# Antibody Fv variants against a Bradyrhizobium SinR family protein

Target, a SinR family protein from an unclassified Bradyrhizobium: MSRFIVATDDMTKDQERAFLEYLKENRVGWWHYLKNLWLVDTTRSAFTAAAIRDKLADEIAPGVNLLVFRIDGTTDWAGMGPDDEKRSMFRWLLHNWKDPT

Starting Fv, numbered sequentially along each chain: VH: EVQLVESGGGLVKPGGSLKLSCAASGFTFSDYWMSWVRQTPEKRLELVAHISPGGDYTYYPDTVKGRFTISRDNAKNTLYLQMSSLKSEDTAMYYCTRLLPFQEVMAYWGQGTTLTVSS VL: DIVMTQSHKFMSTSVGDRVSITCKASQDVDFALAWYQQRPGQSPKLLIYSDFLRFTGVPDRFTGSGSGTDFTFTISSVQAEDLAVYYCQQYFDLPFTFGGGTKLEIK

Predicted structure:
Amino acid sequence: MSRFIVATDDMTKDQERAFLEYLKENRVGWWHYLKNLWLVDTTRSAFTAAAIRDKLADEIAPGVNLLVFRIDGTTDWAGMGPDDEKRSMFRWLLHNWKDPT
Amino acid sequence: EVQLVESGGGLVKPGGSLKLSCAASGFTFSDYWMSWVRQTPEKRLELVAHISPGGDYTYYPDTVKGRFTISRDNAKNTLYLQMSSLKSEDTAMYYCTRLLPFQEVMAYWGQGTTLTVSS
Amino acid sequence: DIVMTQSHKFMSTSVGDRVSITCKASQDVDFALAWYQQRPGQSPKLLIYSDFLRFTGVPDRFTGSGSGTDFTFTISSVQAEDLAVYYCQQYFDLPFTFGGGTKLEIK
Repeated sequence: MSRFIVATDDMTKDQERAFLEYLKENRVGWWHYLKNLWLVDTTRSAFTAAAIRDKLADEIAPGVNLLVFRIDGTTDWAGMGPDDEKRSMFRWLLHNWKDPT
Repeated sequence: EVQLVESGGGLVKPGGSLKLSCAASGFTFSDYWMSWVRQTPEKRLELVAHISPGGDYTYYPDTVKGRFTISRDNAKNTLYLQMSSLKSEDTAMYYCTRLLPFQEVMAYWGQGTTLTVSS
Repeated sequence: DIVMTQSHKFMSTSVGDRVSITCKASQDVDFALAWYQQRPGQSPKLLIYSDFLRFTGVPDRFTGSGSGTDFTFTISSVQAEDLAVYYCQQYFDLPFTFGGGTKLEIK
């Protein structure tokens, strides 16, 4: 099981759709509430940060600056944003991204 | 194979109570968000209740808040909907749904159980 | 609440035709738009999620397109078994809300 942070400069909607298709094809979950940041989680296949970078840089979003971090073990997080009963930036994180502290 | 089987529907008078059950099999029940969705006689679909994998987060739309309680027993692979203070507007087919692991979309649906609220 | 509007309650088509069903959200739903099929006497079935991604086992003739607030569900070559009601749904904000449905009739 592997988790990644994917930070990018602005992508077009078509590039974002292509990235979502890639994630779906590899049975990867995602969180994308911030325009330039993706949290990626997989329970079924192993990725490397280099593989994600290569797919984005070579095929999906050529010329877009990006950086990919693998998260190993416990990772603390904190955020600021919408957090009420109807809209919560953090609902998914609290209930799905919870193993690391 | 994912299976969701609802039970407990029936005819109830206004103001009455009823508890629905949903027996789940073919997947690790405790890993998934679950919801109850109802379909009115006019064929409109409405979320009724939503629950996290651990059961520690629940949500109810205003139309049922205070009257309906969603719960789950992860040891028994069973989802519940306790309904009270029933109104004629609650007449519907009630579906148990399982969401995708990483997206809050209703990927699997049971066959439904019917609630009729009538004098 | 986010209001989902399907402007056509009924659409009539023939086997082999291309048909498109539209859905409008009252606000941007950010890749959180789904399409469901409900055949007569059956439970709803997920076809499309994240605006355009086909769910497992869904045939290629079913596609989703659009973004933001304006969405289209397309059947490229209608088959007889596609007689159903089609619903759009947003799952961006609670409560997750459905469109009123579009019944596809095969003549």

All structures and binding changes were computed rather than measured, and reflect each variant's predicted interface.

## Candidate 1: heavy-chain p.Tyr59Asn, light-chain p.Ser50Arg

With these mutations, binding would probably be severely compromised relative to the reference, the best design so far (here the starting Fv). Heavy-chain Tyr59 in CDR-H2 had packed against target Glu85, while light-chain Ser50 in CDR-L2 had grazed target Trp30. The variant could not be placed reliably, so lost ring packing and crowding by arginine both remained possible causes.

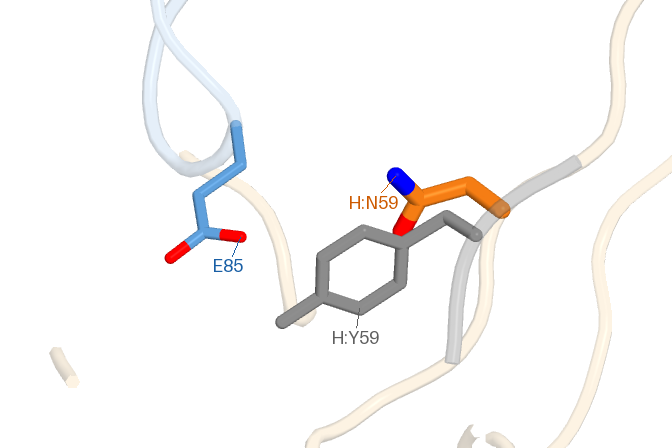
Heavy-chain p.Tyr59Asn near target Glu85, with the old side chain gray, the new one orange and the target blue. Throughout, dashed lines are the polar contacts of just the one model drawn; a bond that most other predictions lack is treated as absent in the text.

## Candidate 2: light-chain p.Phe52Leu and p.Leu53Gly

This variant's predicted affinity seemed far lower than that of the reference. In CDR-L2, Phe52 had rested on target Arg17 and Leu20, and Leu53 on target Leu20, Glu21, Lys24 and Trp30. No dependable binding arrangement emerged, plausibly because shrinking both side chains removed nonpolar cover from this largely helical patch.

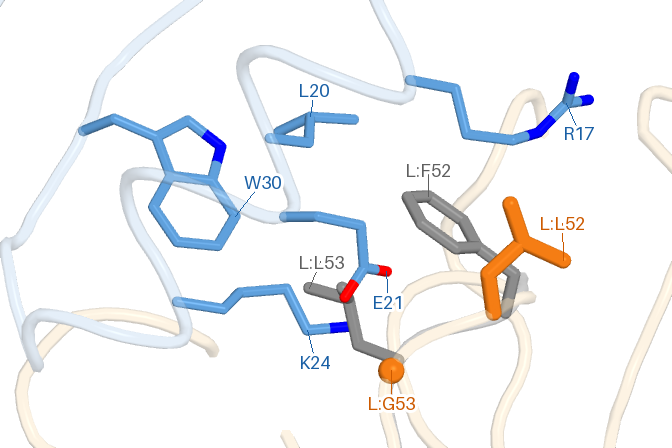
Light-chain p.Phe52Leu and p.Leu53Gly near target Arg17, Leu20, Glu21, Lys24 and Trp30.

## Candidate 3: heavy-chain p.Gln103Asn, light-chain p.Asp30Asn and p.Asp93Trp

Predicted affinity following these mutations turned out higher, and all three entered the reference. In CDR-L3, light-chain Asp93 had formed a salt bridge with target Arg87, whereas tryptophan spread across target Tyr33, Pro82, Arg87, Ser88 and Met89. Light-chain Asn30 in CDR-L1 gained a hydrogen bond to the target His32 backbone, while the shorter heavy-chain Asn103 in CDR-H3 lost glutamine's bond to the target Trp30 backbone. The broad indole packing was a likely contributor, though it was not isolated.

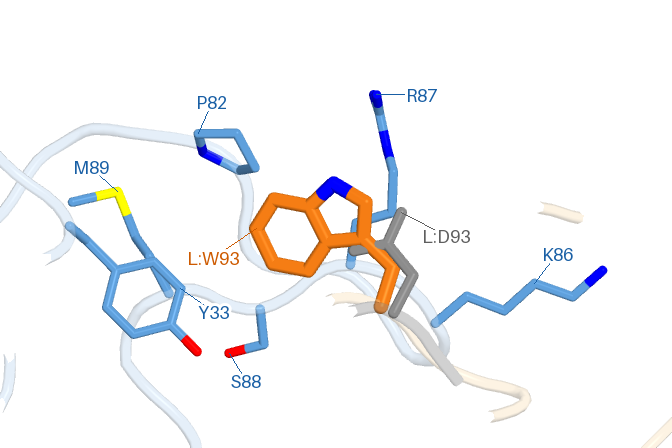
Light-chain p.Asp93Trp with target Tyr33, Pro82 and Lys86 through Met89.

## Candidate 4: heavy-chain p.Tyr57Phe and p.Pro101Trp, light-chain p.Asn30Tyr

Following these mutations, the modelled complex was about equally stable, and the reference stood. Heavy-chain Phe57 in CDR-H2 still packed on target Arg91 but lost tyrosine's hydrogen bond to the target Glu85 backbone and its packing on target His95. Heavy-chain Trp101 reached target Asp41 and bonded through its backbone to target Asn96. Light-chain Tyr30 packed on and hydrogen-bonded to target His32. Gains and losses may have cancelled.

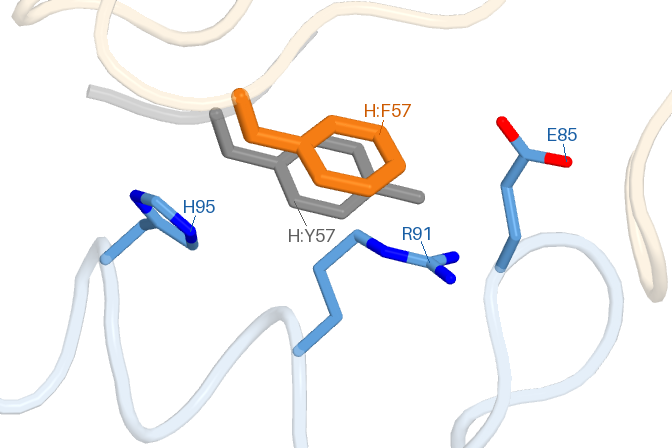
Heavy-chain p.Tyr57Phe with target Glu85, Arg91 and His95.

## Candidate 5: heavy-chain p.Pro53Leu and p.Tyr57Glu

This CDR-H2 pair was expected to leave binding roughly as it was, and was not kept. Glu57 replaced ring packing with a salt bridge to target Arg91 and a hydrogen bond to target His95. Leu53 lost proline's faint touch on target His95 and Asn96, and nearby heavy-chain contacts with both disappeared. Position 57 apparently tolerated quite different chemistry.

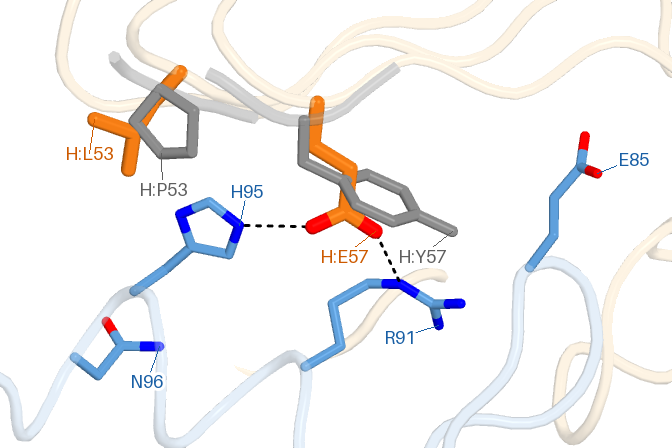
Heavy-chain p.Pro53Leu and p.Tyr57Glu near target Glu85, Arg91, His95 and Asn96.

## Candidate 6: heavy-chain p.Tyr57Phe, light-chain p.Phe31Tyr

For this variant, computed binding showed a gain over the reference, and both mutations were carried forward. Light-chain Tyr31 in CDR-L1 kept phenylalanine's packing on target Glu16 and Leu20, left target Lys13, and added a hydrogen bond to Glu16. Heavy-chain Phe57 again packed only on target Arg91. A hydroxyl donor suits a carboxylate, making Tyr31 the likelier contributor, although neither mutation was tested alone.

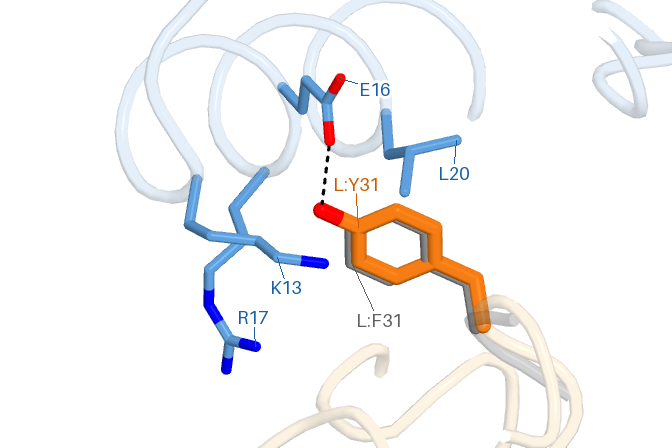
Light-chain p.Phe31Tyr with target Lys13, Glu16, Arg17 and Leu20.

## Candidate 7: light-chain p.Asn30Asp, p.Tyr31Phe and p.Trp93Asp

If these three reversions were made, binding would probably be compromised, so the reference stayed. Asp30 and Asp93 formed salt bridges with target Lys13 and Arg87, respectively. However, the hydrogen bonds to target His32 and Glu16 disappeared, along with most of tryptophan's packing. Exposed ion pairs compete with water and seemed a poor exchange for those contacts.

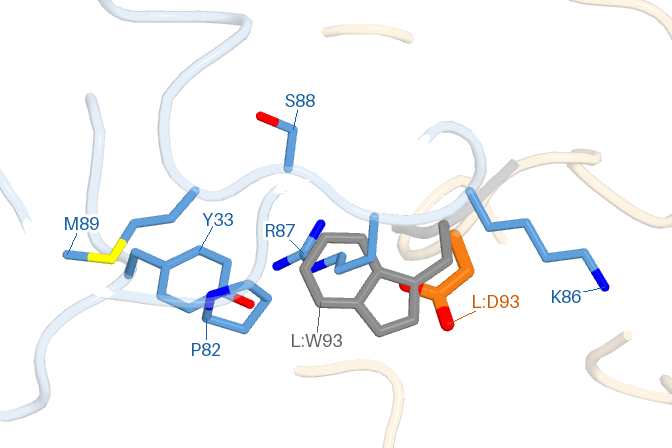
Light-chain p.Trp93Asp near target Tyr33, Pro82 and Lys86 through Met89.

## Candidate 8: light-chain p.Arg54Ser and p.Trp93Gln

The modelled affinity of this variant appeared lower, and it was dropped. Ser54 in CDR-L2 preserved arginine's backbone hydrogen bond to target Lys24. Gln93 packed only on target Lys86 and Arg87, leaving Tyr33, Pro82, Ser88 and Met89 without the indole's cover. This pointed toward position 93 as the main cost.

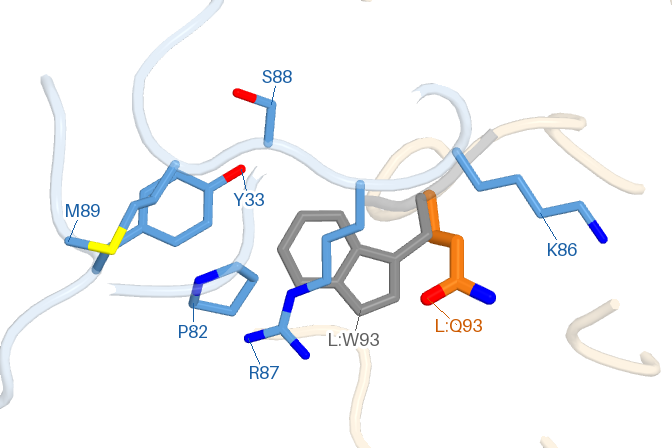
Light-chain p.Trp93Gln near target Tyr33, Pro82 and Lys86 through Met89.

## Candidate 9: heavy-chain p.Tyr59Ala, light-chain p.Asp51Gln

Computed affinity after these mutations came out far lower, leaving the reference in place. Heavy-chain Tyr59 had lain against target Glu85 and Lys86, but alanine held neither. Light-chain Gln51 in CDR-L2 brushed target Arg17, where aspartate had made no stable contact. Losing the ring was the visible cost, though removing a negative charge near arginine may also have mattered.

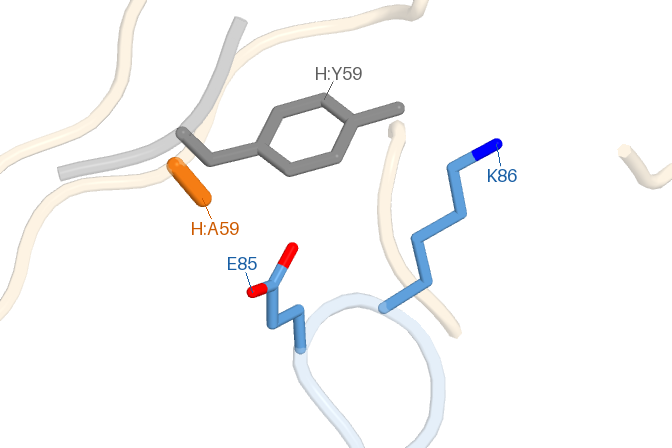
Heavy-chain p.Tyr59Ala near target Glu85 and Lys86.

## Candidate 10: heavy-chain p.Asp56His, light-chain p.Leu53Glu and p.Arg54Glu

Following these mutations, the predicted complex was far less stable, and none was kept. Heavy-chain Asp56 had only grazed target His95. Light-chain Leu53 had packed on target Glu21, Lys24 and Trp30, with light-chain Arg54 bonded through its backbone to Lys24. The variant had no trustworthy placement, but two new carboxylates could have repelled Glu21 and suited Trp30 poorly.

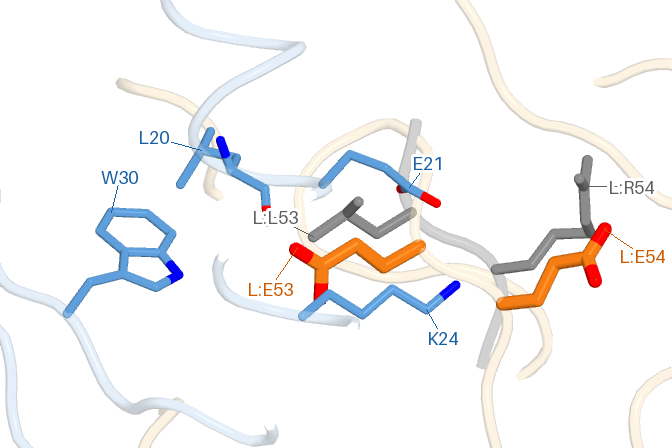
Light-chain p.Leu53Glu and p.Arg54Glu near target Leu20, Glu21, Lys24 and Trp30.

## Candidate 11: light-chain p.Ser50Ala and p.Phe96Tyr

These mutations were expected to improve binding, and both joined the reference. Ala50 packed on target Trp30, which serine had merely skimmed. Tyr96 in CDR-L3, like phenylalanine, made only glancing contact with target Arg91. A small nonpolar group beside the indole offered the simplest explanation, although the pair was not separated.

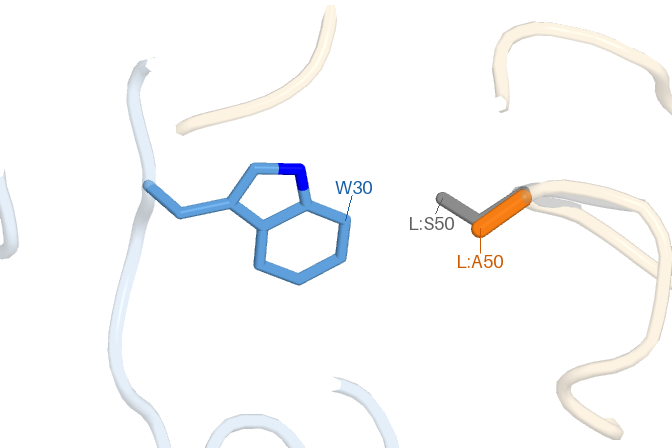
Light-chain p.Ser50Ala with target Trp30.

## Candidate 12: light-chain p.Asn30Ser and p.Leu94Lys

Predicted binding for this variant showed a large loss relative to the reference, which was retained. Asn30 had bonded to the target His32 backbone. Leu94 in CDR-L3 had packed on target Lys86 and shared a backbone-to-backbone hydrogen bond with it. No reliable complex was obtained, perhaps because the new lysine faced target Lys86 and Arg91, both positively charged.

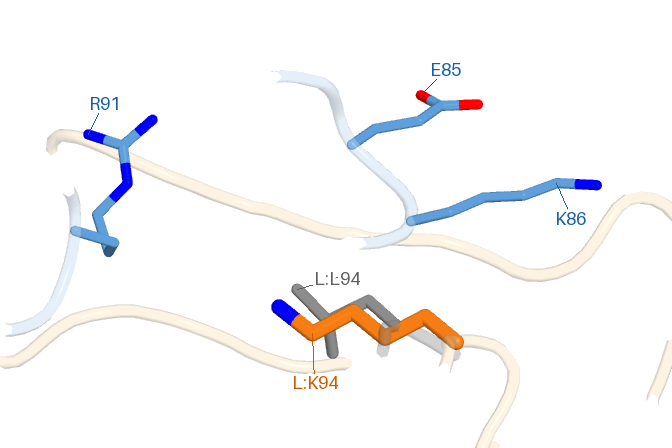
Light-chain p.Leu94Lys near target Glu85, Lys86 and Arg91.

## Candidate 13: heavy-chain p.Asp56Glu, light-chain p.Leu53Trp and p.Tyr96Leu

With these mutations, binding would probably be weakened, and they were set aside. Light-chain Trp53 kept target Lys24 and Trp30, left Glu21, packed on Leu20 and Leu23, and bonded to the Leu20 backbone. Heavy-chain Glu56 and light-chain Leu96 lost marginal contacts. Elsewhere, heavy-chain Trp33 and Phe57 came off target Arg91, suggesting that local gains came with a poorer overall fit.

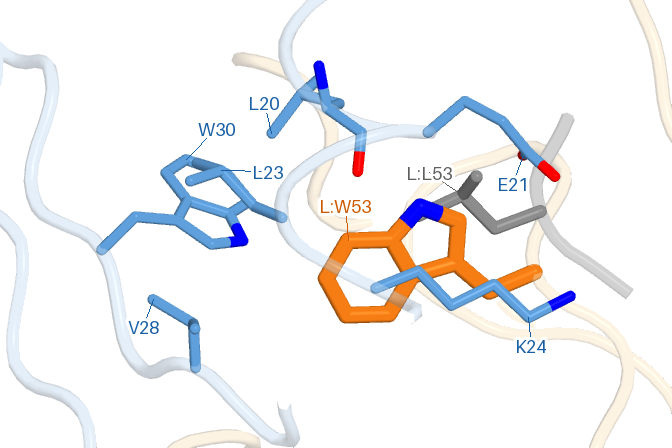
Light-chain p.Leu53Trp with target Leu20, Glu21, Leu23, Lys24, Val28 and Trp30.

## Candidate 14: heavy-chain p.Phe102Met, light-chain p.Trp93Glu

This variant's computed affinity seemed lower, so the reference held. Heavy-chain Met102 in CDR-H3 retained phenylalanine's packing on target Gly29 and Asp41 and its backbone bond to target Trp92, and added target Val28. Light-chain Glu93 packed only on target Lys86. Giving up tryptophan's broad footprint again looked costly.

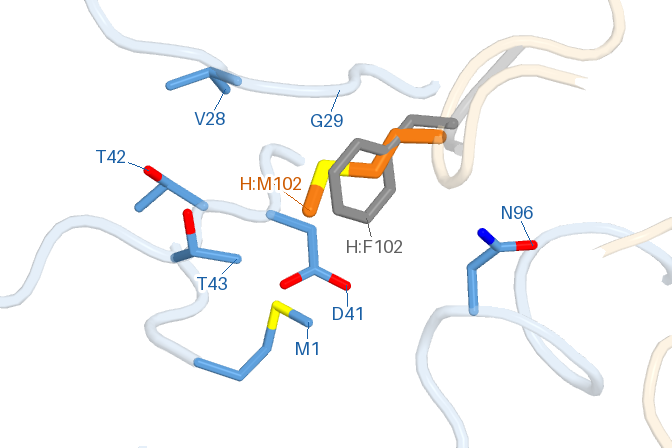
Heavy-chain p.Phe102Met near target Val28, Gly29, Asp41 and Asn96.

## Candidate 15: heavy-chain p.Tyr59Gln and p.Phe102Leu

Modelled affinity following these mutations turned out lower, and neither was adopted. Gln59 only skimmed target Glu85 and Lys86. Leu102 kept target Gly29 and the backbone bond to Trp92, but exchanged packing on Asp41 for Trp92 and Asn96. Flat rings may have fitted both sites better, particularly against glycine's exposed backbone.

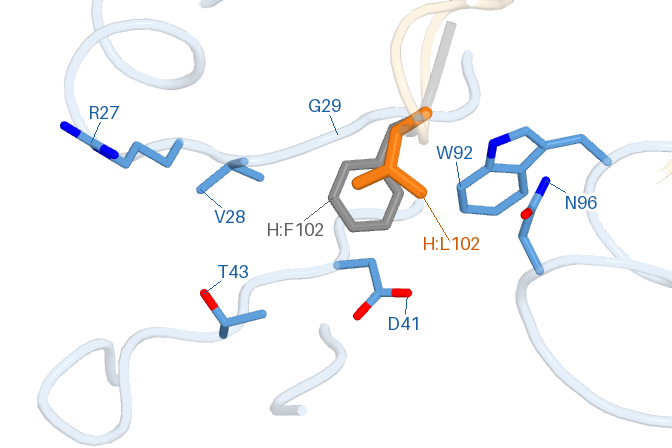
Heavy-chain p.Phe102Leu near target Gly29, Asp41, Trp92 and Asn96.

## Candidate 16: heavy-chain p.Phe102Met, light-chain p.Asn30His and p.Leu94Phe

After these mutations, the computed complex was less stable, and the reference remained. Heavy-chain Met102 packed on target Gly29 and Trp92, this time without the Asp41 contact or the backbone bond. Light-chain His30 lost the bond to target His32. Light-chain Phe94 kept its hold on target Lys86 and added Arg91, which apparently did not compensate.

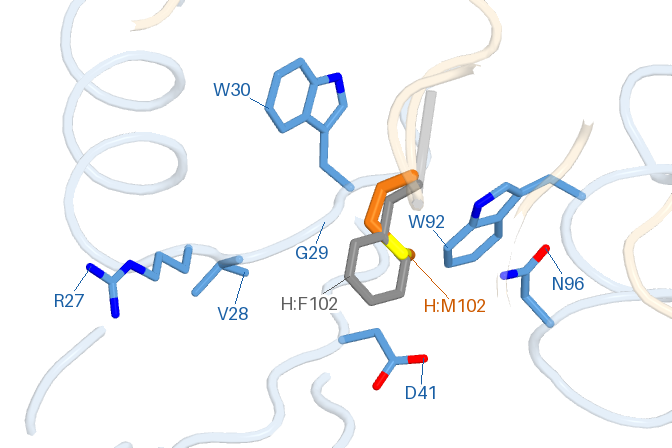
Heavy-chain p.Phe102Met near target Gly29, Trp30, Asp41, Trp92 and Asn96.

## Candidate 17: heavy-chain p.Leu100Ile and p.Glu104Asp

These CDR-H3 mutations were expected to leave binding about the same, and were not carried forward. Neither leucine nor isoleucine at position 100 made lasting target contact. The shorter Asp104 lost glutamate's salt bridge with target Arg91, suggesting that this ion pair contributed little.

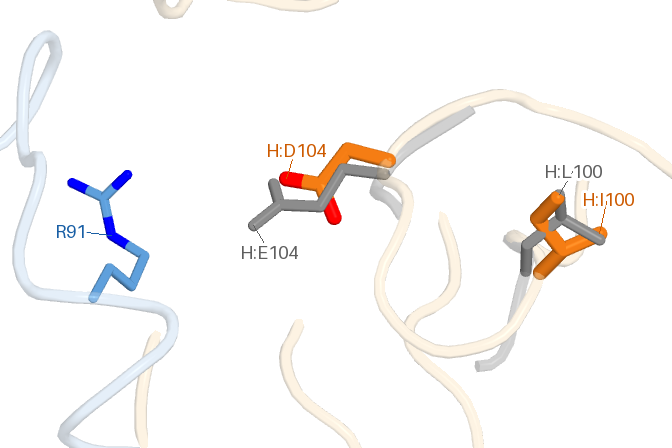
Heavy-chain p.Leu100Ile and p.Glu104Asp with target Arg91.

## Candidate 18: heavy-chain p.Tyr59Trp and p.Phe102Gly, light-chain p.Tyr31Trp

Modelled binding for this variant showed a loss against the reference, and it was discarded. Light-chain Trp31 kept the hydrogen bond to target Glu16 and extended its packing to target Lys13 and Arg17. Heavy-chain Trp59 held target Glu85 but not Lys86, and heavy-chain Gly102 retained only the backbone bond to target Trp92. The heavy-chain losses plausibly outweighed the wider light-chain contact.

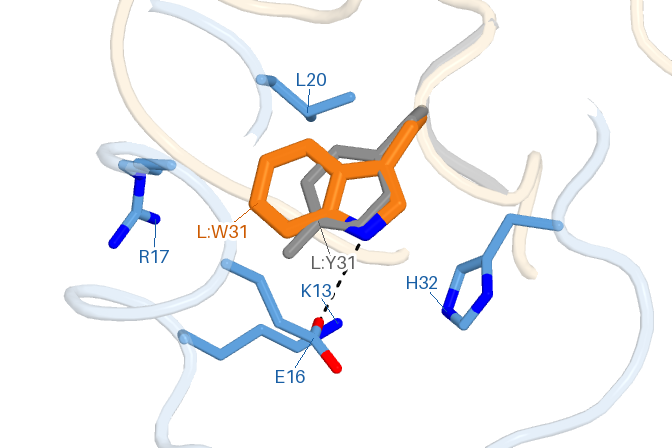
Light-chain p.Tyr31Trp with target Lys13, Glu16, Arg17, Leu20 and His32.

## Final design

Candidate 11 was the best overall, with a confidently modelled interface and predicted binding far better than that of the starting Fv. It carried heavy-chain p.Tyr57Phe and p.Gln103Asn, and light-chain p.Asp30Asn, p.Phe31Tyr, p.Ser50Ala, p.Asp93Trp and p.Phe96Tyr.

Final sequence: VH: EVQLVESGGGLVKPGGSLKLSCAASGFTFSDYWMSWVRQTPEKRLELVAHISPGGDFTYYPDTVKGRFTISRDNAKNTLYLQMSSLKSEDTAMYYCTRLLPFNEVMAYWGQGTTLTVSS VL: DIVMTQSHKFMSTSVGDRVSITCKASQDVNYALAWYQQRPGQSPKLLIYADFLRFTGVPDRFTGSGSGTDFTFTISSVQAEDLAVYYCQQYFWLPYTFGGGTKLEIK

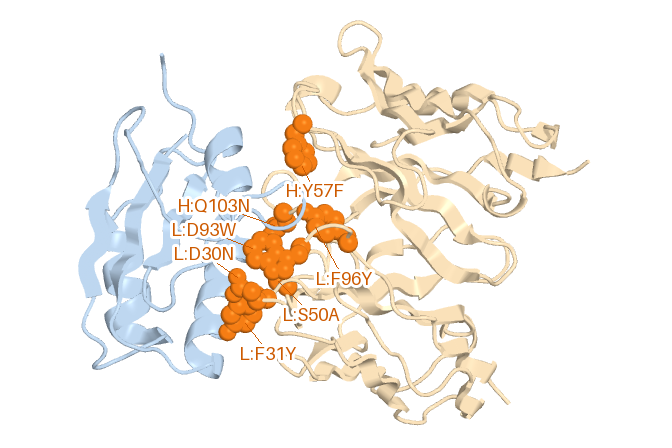
The final complex, with the target pale blue, the binder pale orange and side chains differing from the start as orange spheres.

## What the predictions favored

Because mutations came in groups, preferences at single positions were inferences. The clearest was light-chain Trp93 across target Tyr33, Pro82 and Arg87 through Met89, where every acidic or polar replacement accompanied weaker predicted binding. The predictions also favored heavy-chain Tyr59 on target Glu85 and Lys86, heavy-chain Phe102 on target Gly29 and Asp41, and nonpolar light-chain Leu94 on target Lys86.

Around the target's Lys13 to Lys24 helix and Trp30, they favored light-chain Tyr31 as a ring that donated a hydrogen bond to target Glu16, together with hydrophobic light-chain Phe52 and Leu53 and a small light-chain Ala50. Light-chain Asn30 supplied a neutral partner for the target His32 backbone. Heavy-chain positions 57 and 104 appeared more forgiving.

The changes to avoid, on these predictions, were shrinking the main aromatic side chains, resizing light-chain Leu53, placing charge at light-chain positions 50, 53 or 94, and trading broad packing for exposed salt bridges.